# Designing a minibinder for ZapA

The target is cell division protein ZapA from Enterococcaceae.

Target sequence: MALEENKRYKATIAGNTYTIIGKESHYHMDIVNQLANEQLETIMKNAPKLSTEQAAILLAINTLSVQIKQQETILDLKKDISDLEDELEKMMGLEERLANIESREKEMRKKILQENRKLTDEEMLNQIEIQKIVNEQAKEKIKRNNNQKKSSINK

Starting binder sequence: SDEEFKRALQKAADEVAKAQDKSPEARYEALKKLEAVLMDYFMKQFGGGGSSEEFEELAKIFQLLNQ

Here is the predicted structure of the unmutated complex.
């Protein structure tokens, strides 16, 4: 049970002894105790008319103010994380849609190439016959160069 | 009175303790309530209404503590 792990720490703050019950280590509490005394000394040096009780309340208020600002930062970061998670979900959805579009384009290209290949095979046979005739007529001309190149031609 | 303050302080501190393992929003609201209880008590002890000079001295002390 978690209550069986509670620790008792005897703190000395501004000359008074307090028993603090909590879950923090003795080492952690030593740091807290030292810091509290240092900050109380700072307050009392800069506001010497304050009683120790008043200085302690002022220290508590300052510590809470810092803690509240830290909590505000946590809330801001939590919102940022939520916004980034939403953005990531949208990007993943877009990637899936793009992959589907690319898959459909690949299949469409395959079909077009298959049809073009069949037509090209038939044209190739005809072109071979035509080329044989042309070669017999114009053995002198090397027209291979004239199917030239397209300035924007692929390949 | 002091007894009203002690009851308000205990209630606010209990809310902070209960909120410690809850959402950050719950912790934020509980901490604000605790700070308000302490600030109200402090101002009643010293301000008698809180002059602007007293607020400026407090702000300077807070700046020193947080540097």
């Amino acid at each position: 049970m978690a209550l069986e792990e509670n620790k008792r720490y005897k703190a000395t703050i501004a000359g008074n002894t307090y028993t603090i019950i909590g879950k923090e280590s003795h080492y952690h509490m030593d740091i807290v105790n030292q810091l509290a005394n240092e900050q109380l000394e700072t307050i009392m040096k800069n506001a010497p008319k304050l009683s120790t009780e008043q200085a302690a309340i002022l220290l508590a208020i300052n510590t809470l103010s810092v803690q509240i600002k830290q909590q505000e930062t946590i809330l801001d970061l939590k919102k940022d994380i939520s916004d980034l998670e939403d953005e990531l979900e949208k990007m993943m959805g877009l990637e899936e849609r793009l992959a589907n579009i690319e898959s459909r384009e690949k299949e469409m290209r395959k079909k077009i190439l298959q049809e073009n290949r069949k037509l090209t095979d038939e044209e190739m046979l005809n072109q071979i016959e035509i080329q044989k005739i042309v070669n017999e007529q114009a053995k002198e001309k090397i027209k291979r160069n004239n199917n030239q190149k397209k300035s924007s031609i692929n390949k | 009175s002091d007894e009203e303050f002690k009851r308000a302080l205990q209630k606010a501190a209990d809310e902070v303790a209960k909120a410690q393992d809850k959402s950050p929003e719950a912790r934020y609201e509980a901490l604000k309530k605790l700070e308000a209880v302490l600030m109200d008590y402090f101002m009643k002890q010293f301000g008698g209404g809180g002059s602007s000079e007293e607020f400026e001295e407090l702000a300077k002390i807070f700046q020193l503590l947080n540097q």

All structures and binding effects here are model predictions, and experiments might show something different.

## Step 1

Q: If the starting design acquires E25H + F46I, which way does predicted binding move?

A: Probably nowhere, so the start remains the running best. In binder helix 2, H25 still touches target L75 but loses glutamate's salt bridge to K78. I46 only grazes target L50, where phenylalanine rested. Neither original interaction seems essential, though the substitutions could offset each other.

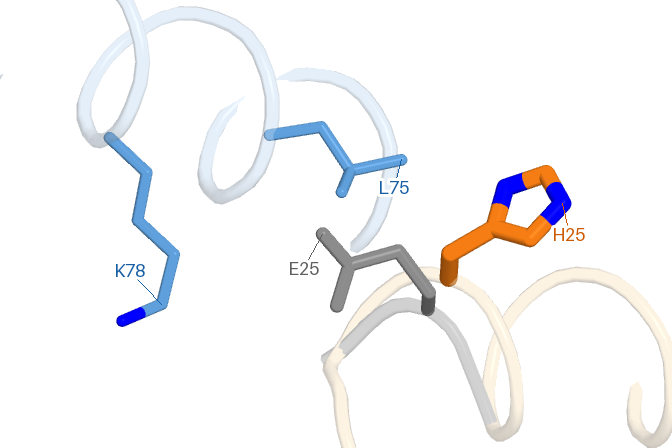
E25H, with the old side chain in gray, the new in orange, and target L75 and K78 in blue. Here and below, any dashes link polar atoms that lie close in one sampled model; the discussion ignores those that don't recur across predictions.

## Step 2

Q: Is the L34I variant a stronger or weaker binder than the running best?

A: Weaker, by prediction. Both side chains reach target L64 from helix 2, but binder P24 loses its backbone hydrogen bond to target Q71. Isoleucine branches nearer the backbone and may shift the helix.

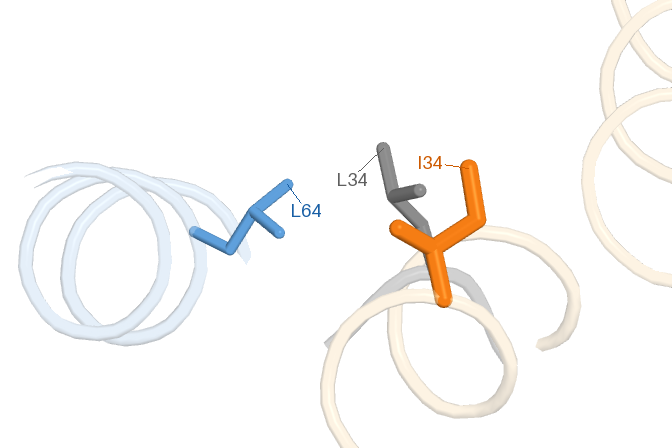
L34I beside target L64.

## Step 3

Q: What happens to binding when the binder carries L65F?

A: It probably deteriorates sharply. Binder L65, in helix 3, nestles among target Q39, T42, I43 and N62. The variant cannot be placed reliably, suggesting that a rigid ring fits this site poorly.

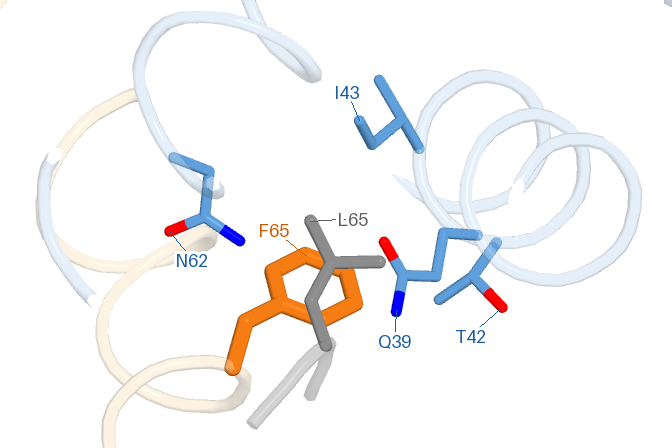
L65F among target Q39, T42, I43 and N62.

## Step 4

Q: If the running best acquires E54M + L58I, which way does binding move?

A: Upward, most likely, and this becomes the running best. In helix 3, position 54 has no lasting target contact before or after, while I58 touches target L58 as leucine did. Binder F62 takes over from F42 against target I61, and binder L64 reaches target T42. This repacking may explain the gain, but neither substitution can be credited alone.

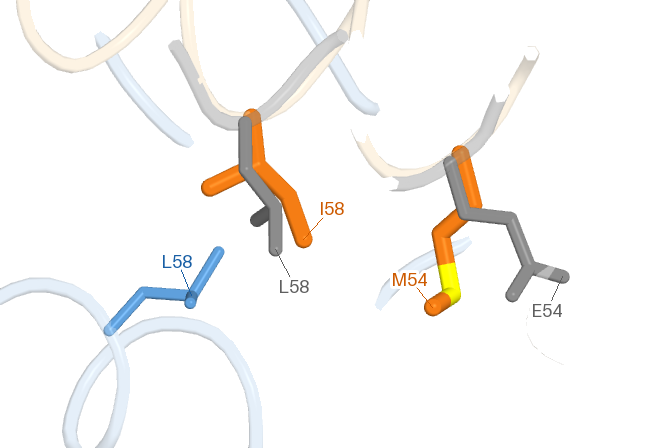
L58I and E54M, with target L58.

## Step 5

Q: Is the E35D variant a stronger or weaker binder than the running best?

A: It is predicted to be weaker. From helix 2, E35 lies against target L64, S65 and I68. Aspartate keeps the charge and both hydrophobic neighbors but loses S65, so reach appears to matter.

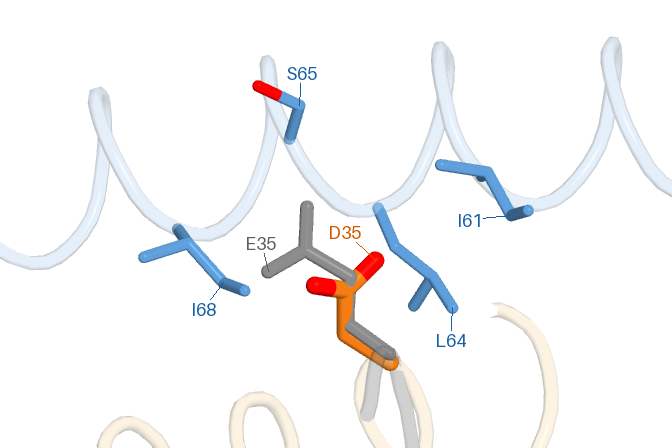
E35D near target L64, S65 and I68.

## Step 6

Q: What happens to binding with E57I + F62D?

A: It probably falls steeply, and no dependable bound structure emerges. In helix 3, E57 has no stable target partner, whereas F62 meets target L58, I61 and N62. Putting a charge against that largely hydrophobic patch is the likelier cause, though it is not tested alone.

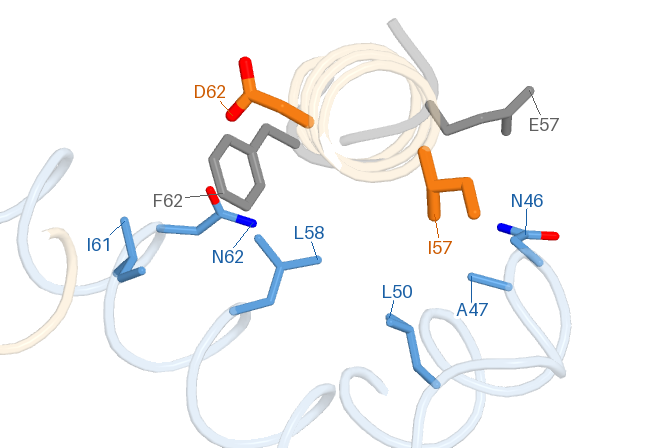
F62D and E57I, with target residues including N46, L58, I61 and N62.

## Step 7

Q: Suppose the running best gains E25V + K32F. Where does binding go?

A: Downward, most likely. In helix 2, V25 still touches target L75, and F32 still touches target I68. The contacts do not explain the decline.

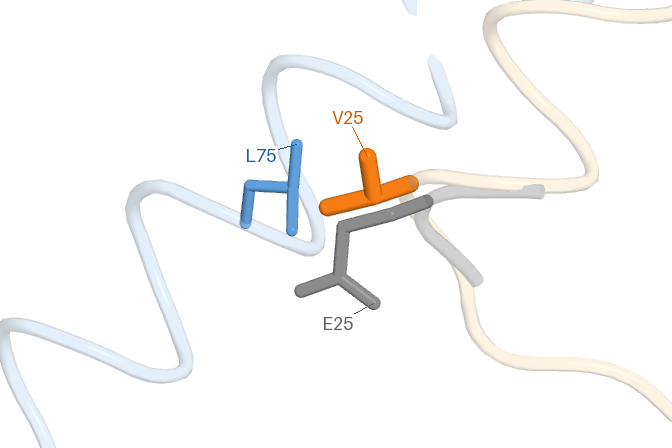
E25V beside target L75.

## Step 8

Q: Does R27W + L65F make a stronger or weaker binder?

A: A far weaker one is predicted, with no trustworthy placement on the target. R27 in helix 2 only brushes target Q71, while binder L65 is well surrounded. L65F was very damaging alone, so it could account for this result.

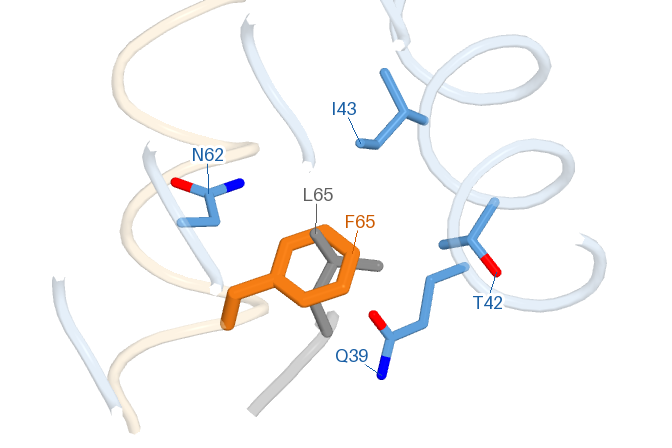
L65F with target Q39, T42, I43 and N62.

## Step 9

Q: What happens to binding when the binder carries E35D + L65W?

A: It probably deteriorates greatly, and the bound arrangement is uncertain. E35D is already unfavorable alone. Tryptophan, bulkier even than phenylalanine, plausibly adds crowding around target I43 and N62.

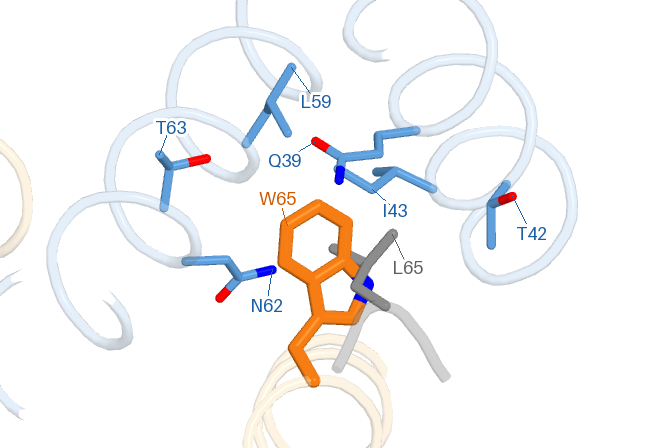
L65W among target residues including Q39, T42, I43 and N62.

## Step 10

Q: If the running best acquires P24L + L65F, which way does binding move?

A: Far downward, most likely. Early in helix 2, P24 touches target L75. Leucine keeps that contact and adds target I74, K78 and a backbone hydrogen bond to Q71. However, binder F65 and L64 both lose target T42, and binder N66 loses its hydrogen bond to target N62. Disruption of helix 3 seems to outweigh anything L24 offers.

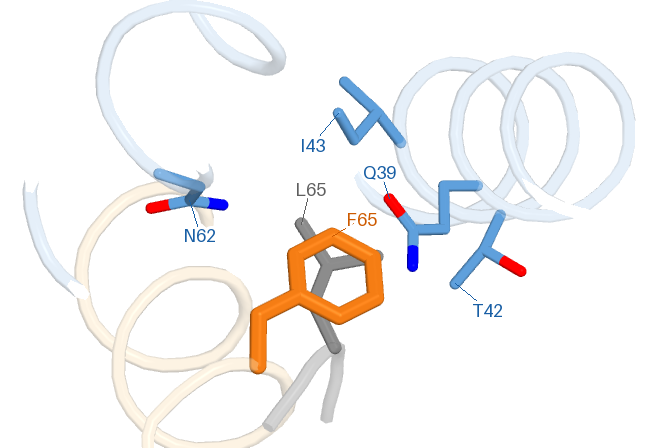
L65F alongside target Q39, T42, I43 and N62.

## Step 11

Q: Is the Y41L + L64V variant a stronger or weaker binder?

A: Weaker, in the model. L41 in helix 2 retains tyrosine's contact with target I57, but V64 in helix 3 only skims target T42, which leucine pressed against. Smaller side chains may cover the target less well, even though binder R27 and Q45 gain contacts.

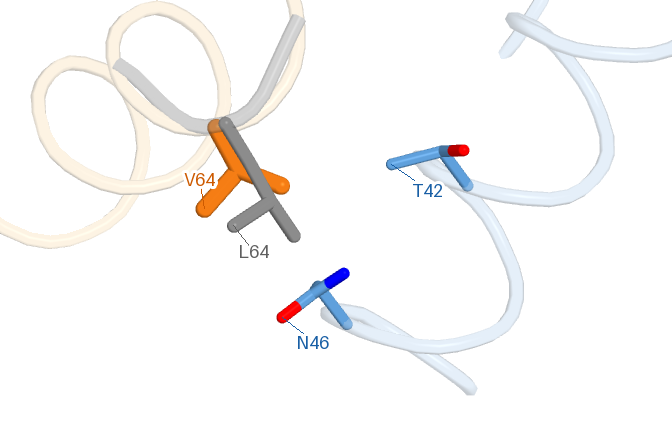
L64V near target T42 and N46.

## Step 12

Q: What does L34R + L65F do to binding?

A: Binding probably drops severely, leaving no reliable complex to inspect. L65F may suffice to explain this. Arginine at binder position 34 could add a penalty by bringing charge to hydrophobic target L64.

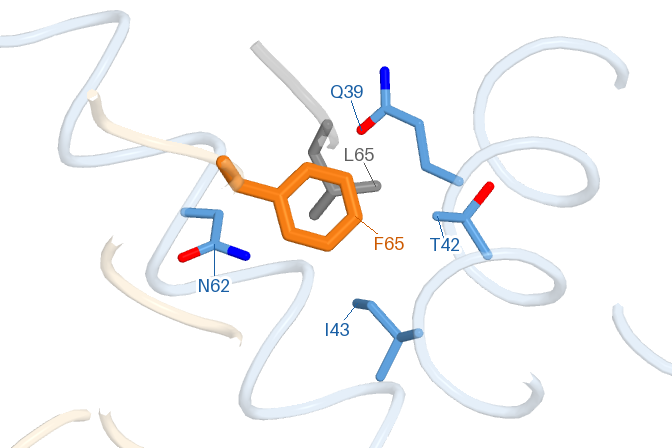
L65F and target Q39, T42, I43 and N62.

## Step 13

Q: Suppose the running best gains K32E. Where does binding go?

A: Downward, most likely. K32 in helix 2 leans on target I68, presumably through its long carbon chain, whereas glutamate hardly reaches it. The charge reversal may also contribute.

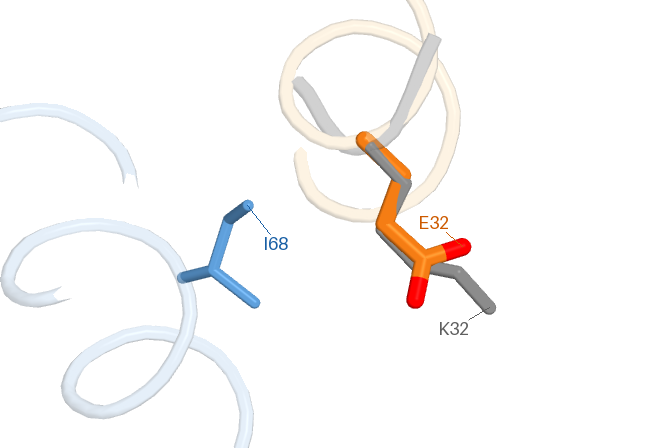
K32E beside target I68.

## Step 14

Q: Does L31F + E35P make a stronger or weaker binder?

A: A much weaker one is expected. F31 keeps target Q67 and I68 and adds L64, while P35 loses target S65. Along helix 2, binder E25, L34 and L38 lose target L75, L64 and A60, respectively. Such scattered losses suggest that proline distorts the helix, though the larger ring may share the blame.

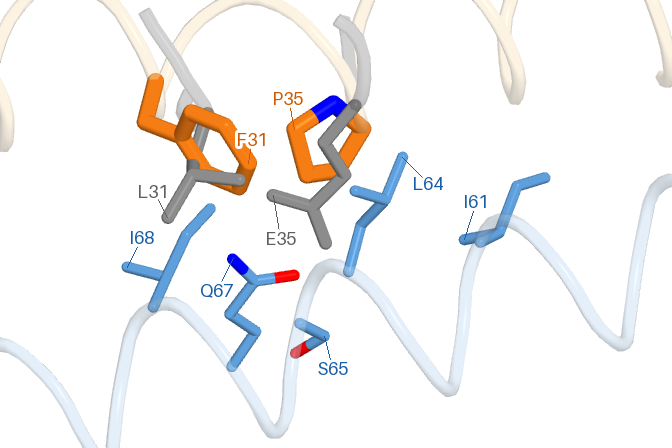
E35P and L31F near target L64, S65, Q67 and I68.

## Step 15

Q: What happens to binding with E25L + E35D?

A: It probably deteriorates. Binder L25 preserves the contact with target L75, while D35 again falls short of target S65. The result resembles E35D alone, with no sign of rescue by leucine.

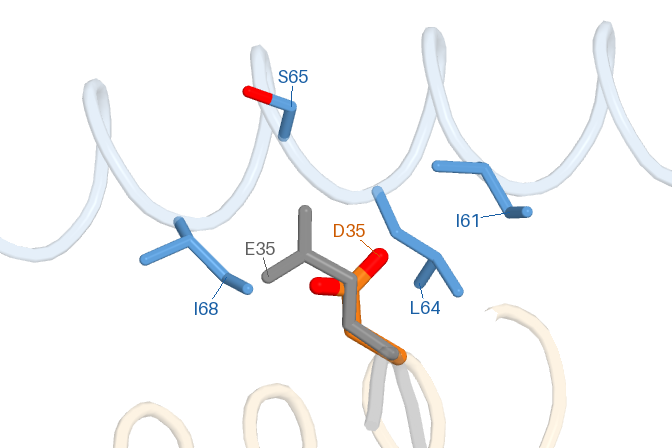
E35D with target L64, S65 and I68.

## Step 16

Q: If the running best acquires E35R, which way does binding move?

A: Upward, most likely, and E35R joins E54M + L58I in the running best. Arginine stays against target L64 and I68 and turns the S65 contact into a hydrogen bond. Binder R27 also settles against target Q71. A long side chain with a hydrogen-bond donor at its tip seems to suit a serine flanked by hydrophobic residues.

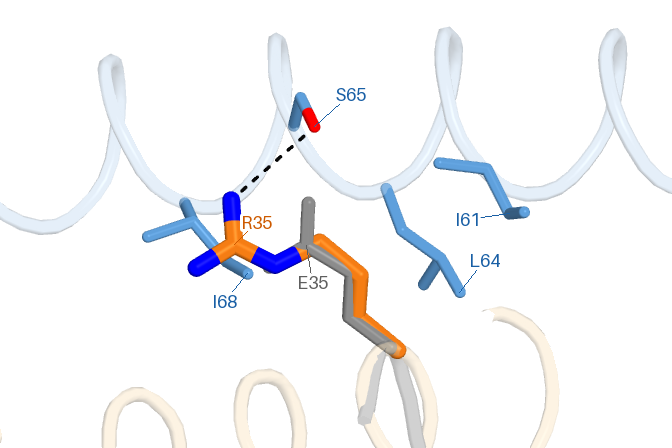
E35R near target L64, S65 and I68.

## Step 17

Q: Is the E57Q variant a stronger or weaker binder than the running best?

A: Neither; predicted binding is about equal, so it is not kept. Unlike the unengaged glutamate, Q57 in helix 3 hydrogen-bonds to the backbone of target N46. That bond may merely replace one with water.

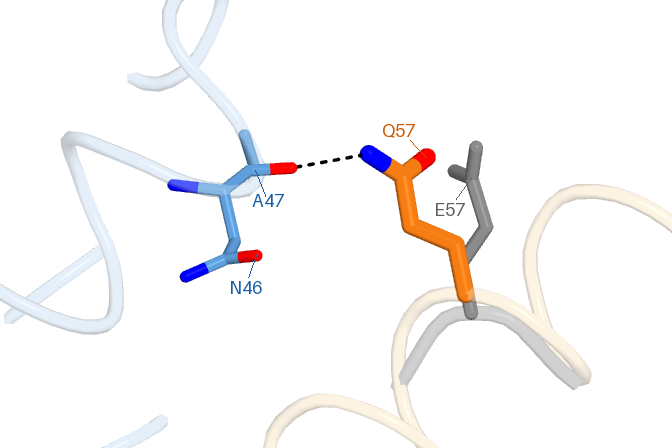
E57Q beside target N46 and A47.

## The final design and what ZapA favors

The best design carries E35R + E54M + L58I and is predicted to bind far better than the start.

Final sequence: SDEEFKRALQKAADEVAKAQDKSPEARYEALKKLRAVLMDYFMKQFGGGGSSEMFEEIAKIFQLLNQ

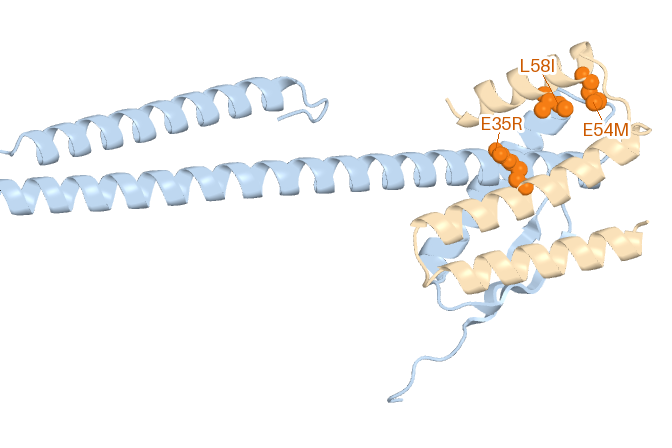
The final complex, with the target in pale blue, the binder in pale orange and side chains that differ from the start as orange spheres.

The predictions favor a largely hydrophobic face along ZapA's helical surface. In binder helix 2, Y28, L31, L34, L38, M39, Y41 and F42 cover the target from I57 to L75, with Y28 also hydrogen-bonding to target E72. Leucine is preferred to isoleucine at binder position 34, lysine to glutamate at 32, and arginine to either acidic residue at 35, where it reaches target S65.

In helix 3, the favored design keeps aromatic F62 against target L58 and I61, leucine at 65 against target T42 and I43, and M54 and I58 as a pair.

The predictions argue most consistently against aromatic bulk at binder position 65 and a short acidic side chain at 35. Paired substitutions also caution against charge at 62, proline within helix 2 at 35, and shrinking 41 and 64 together.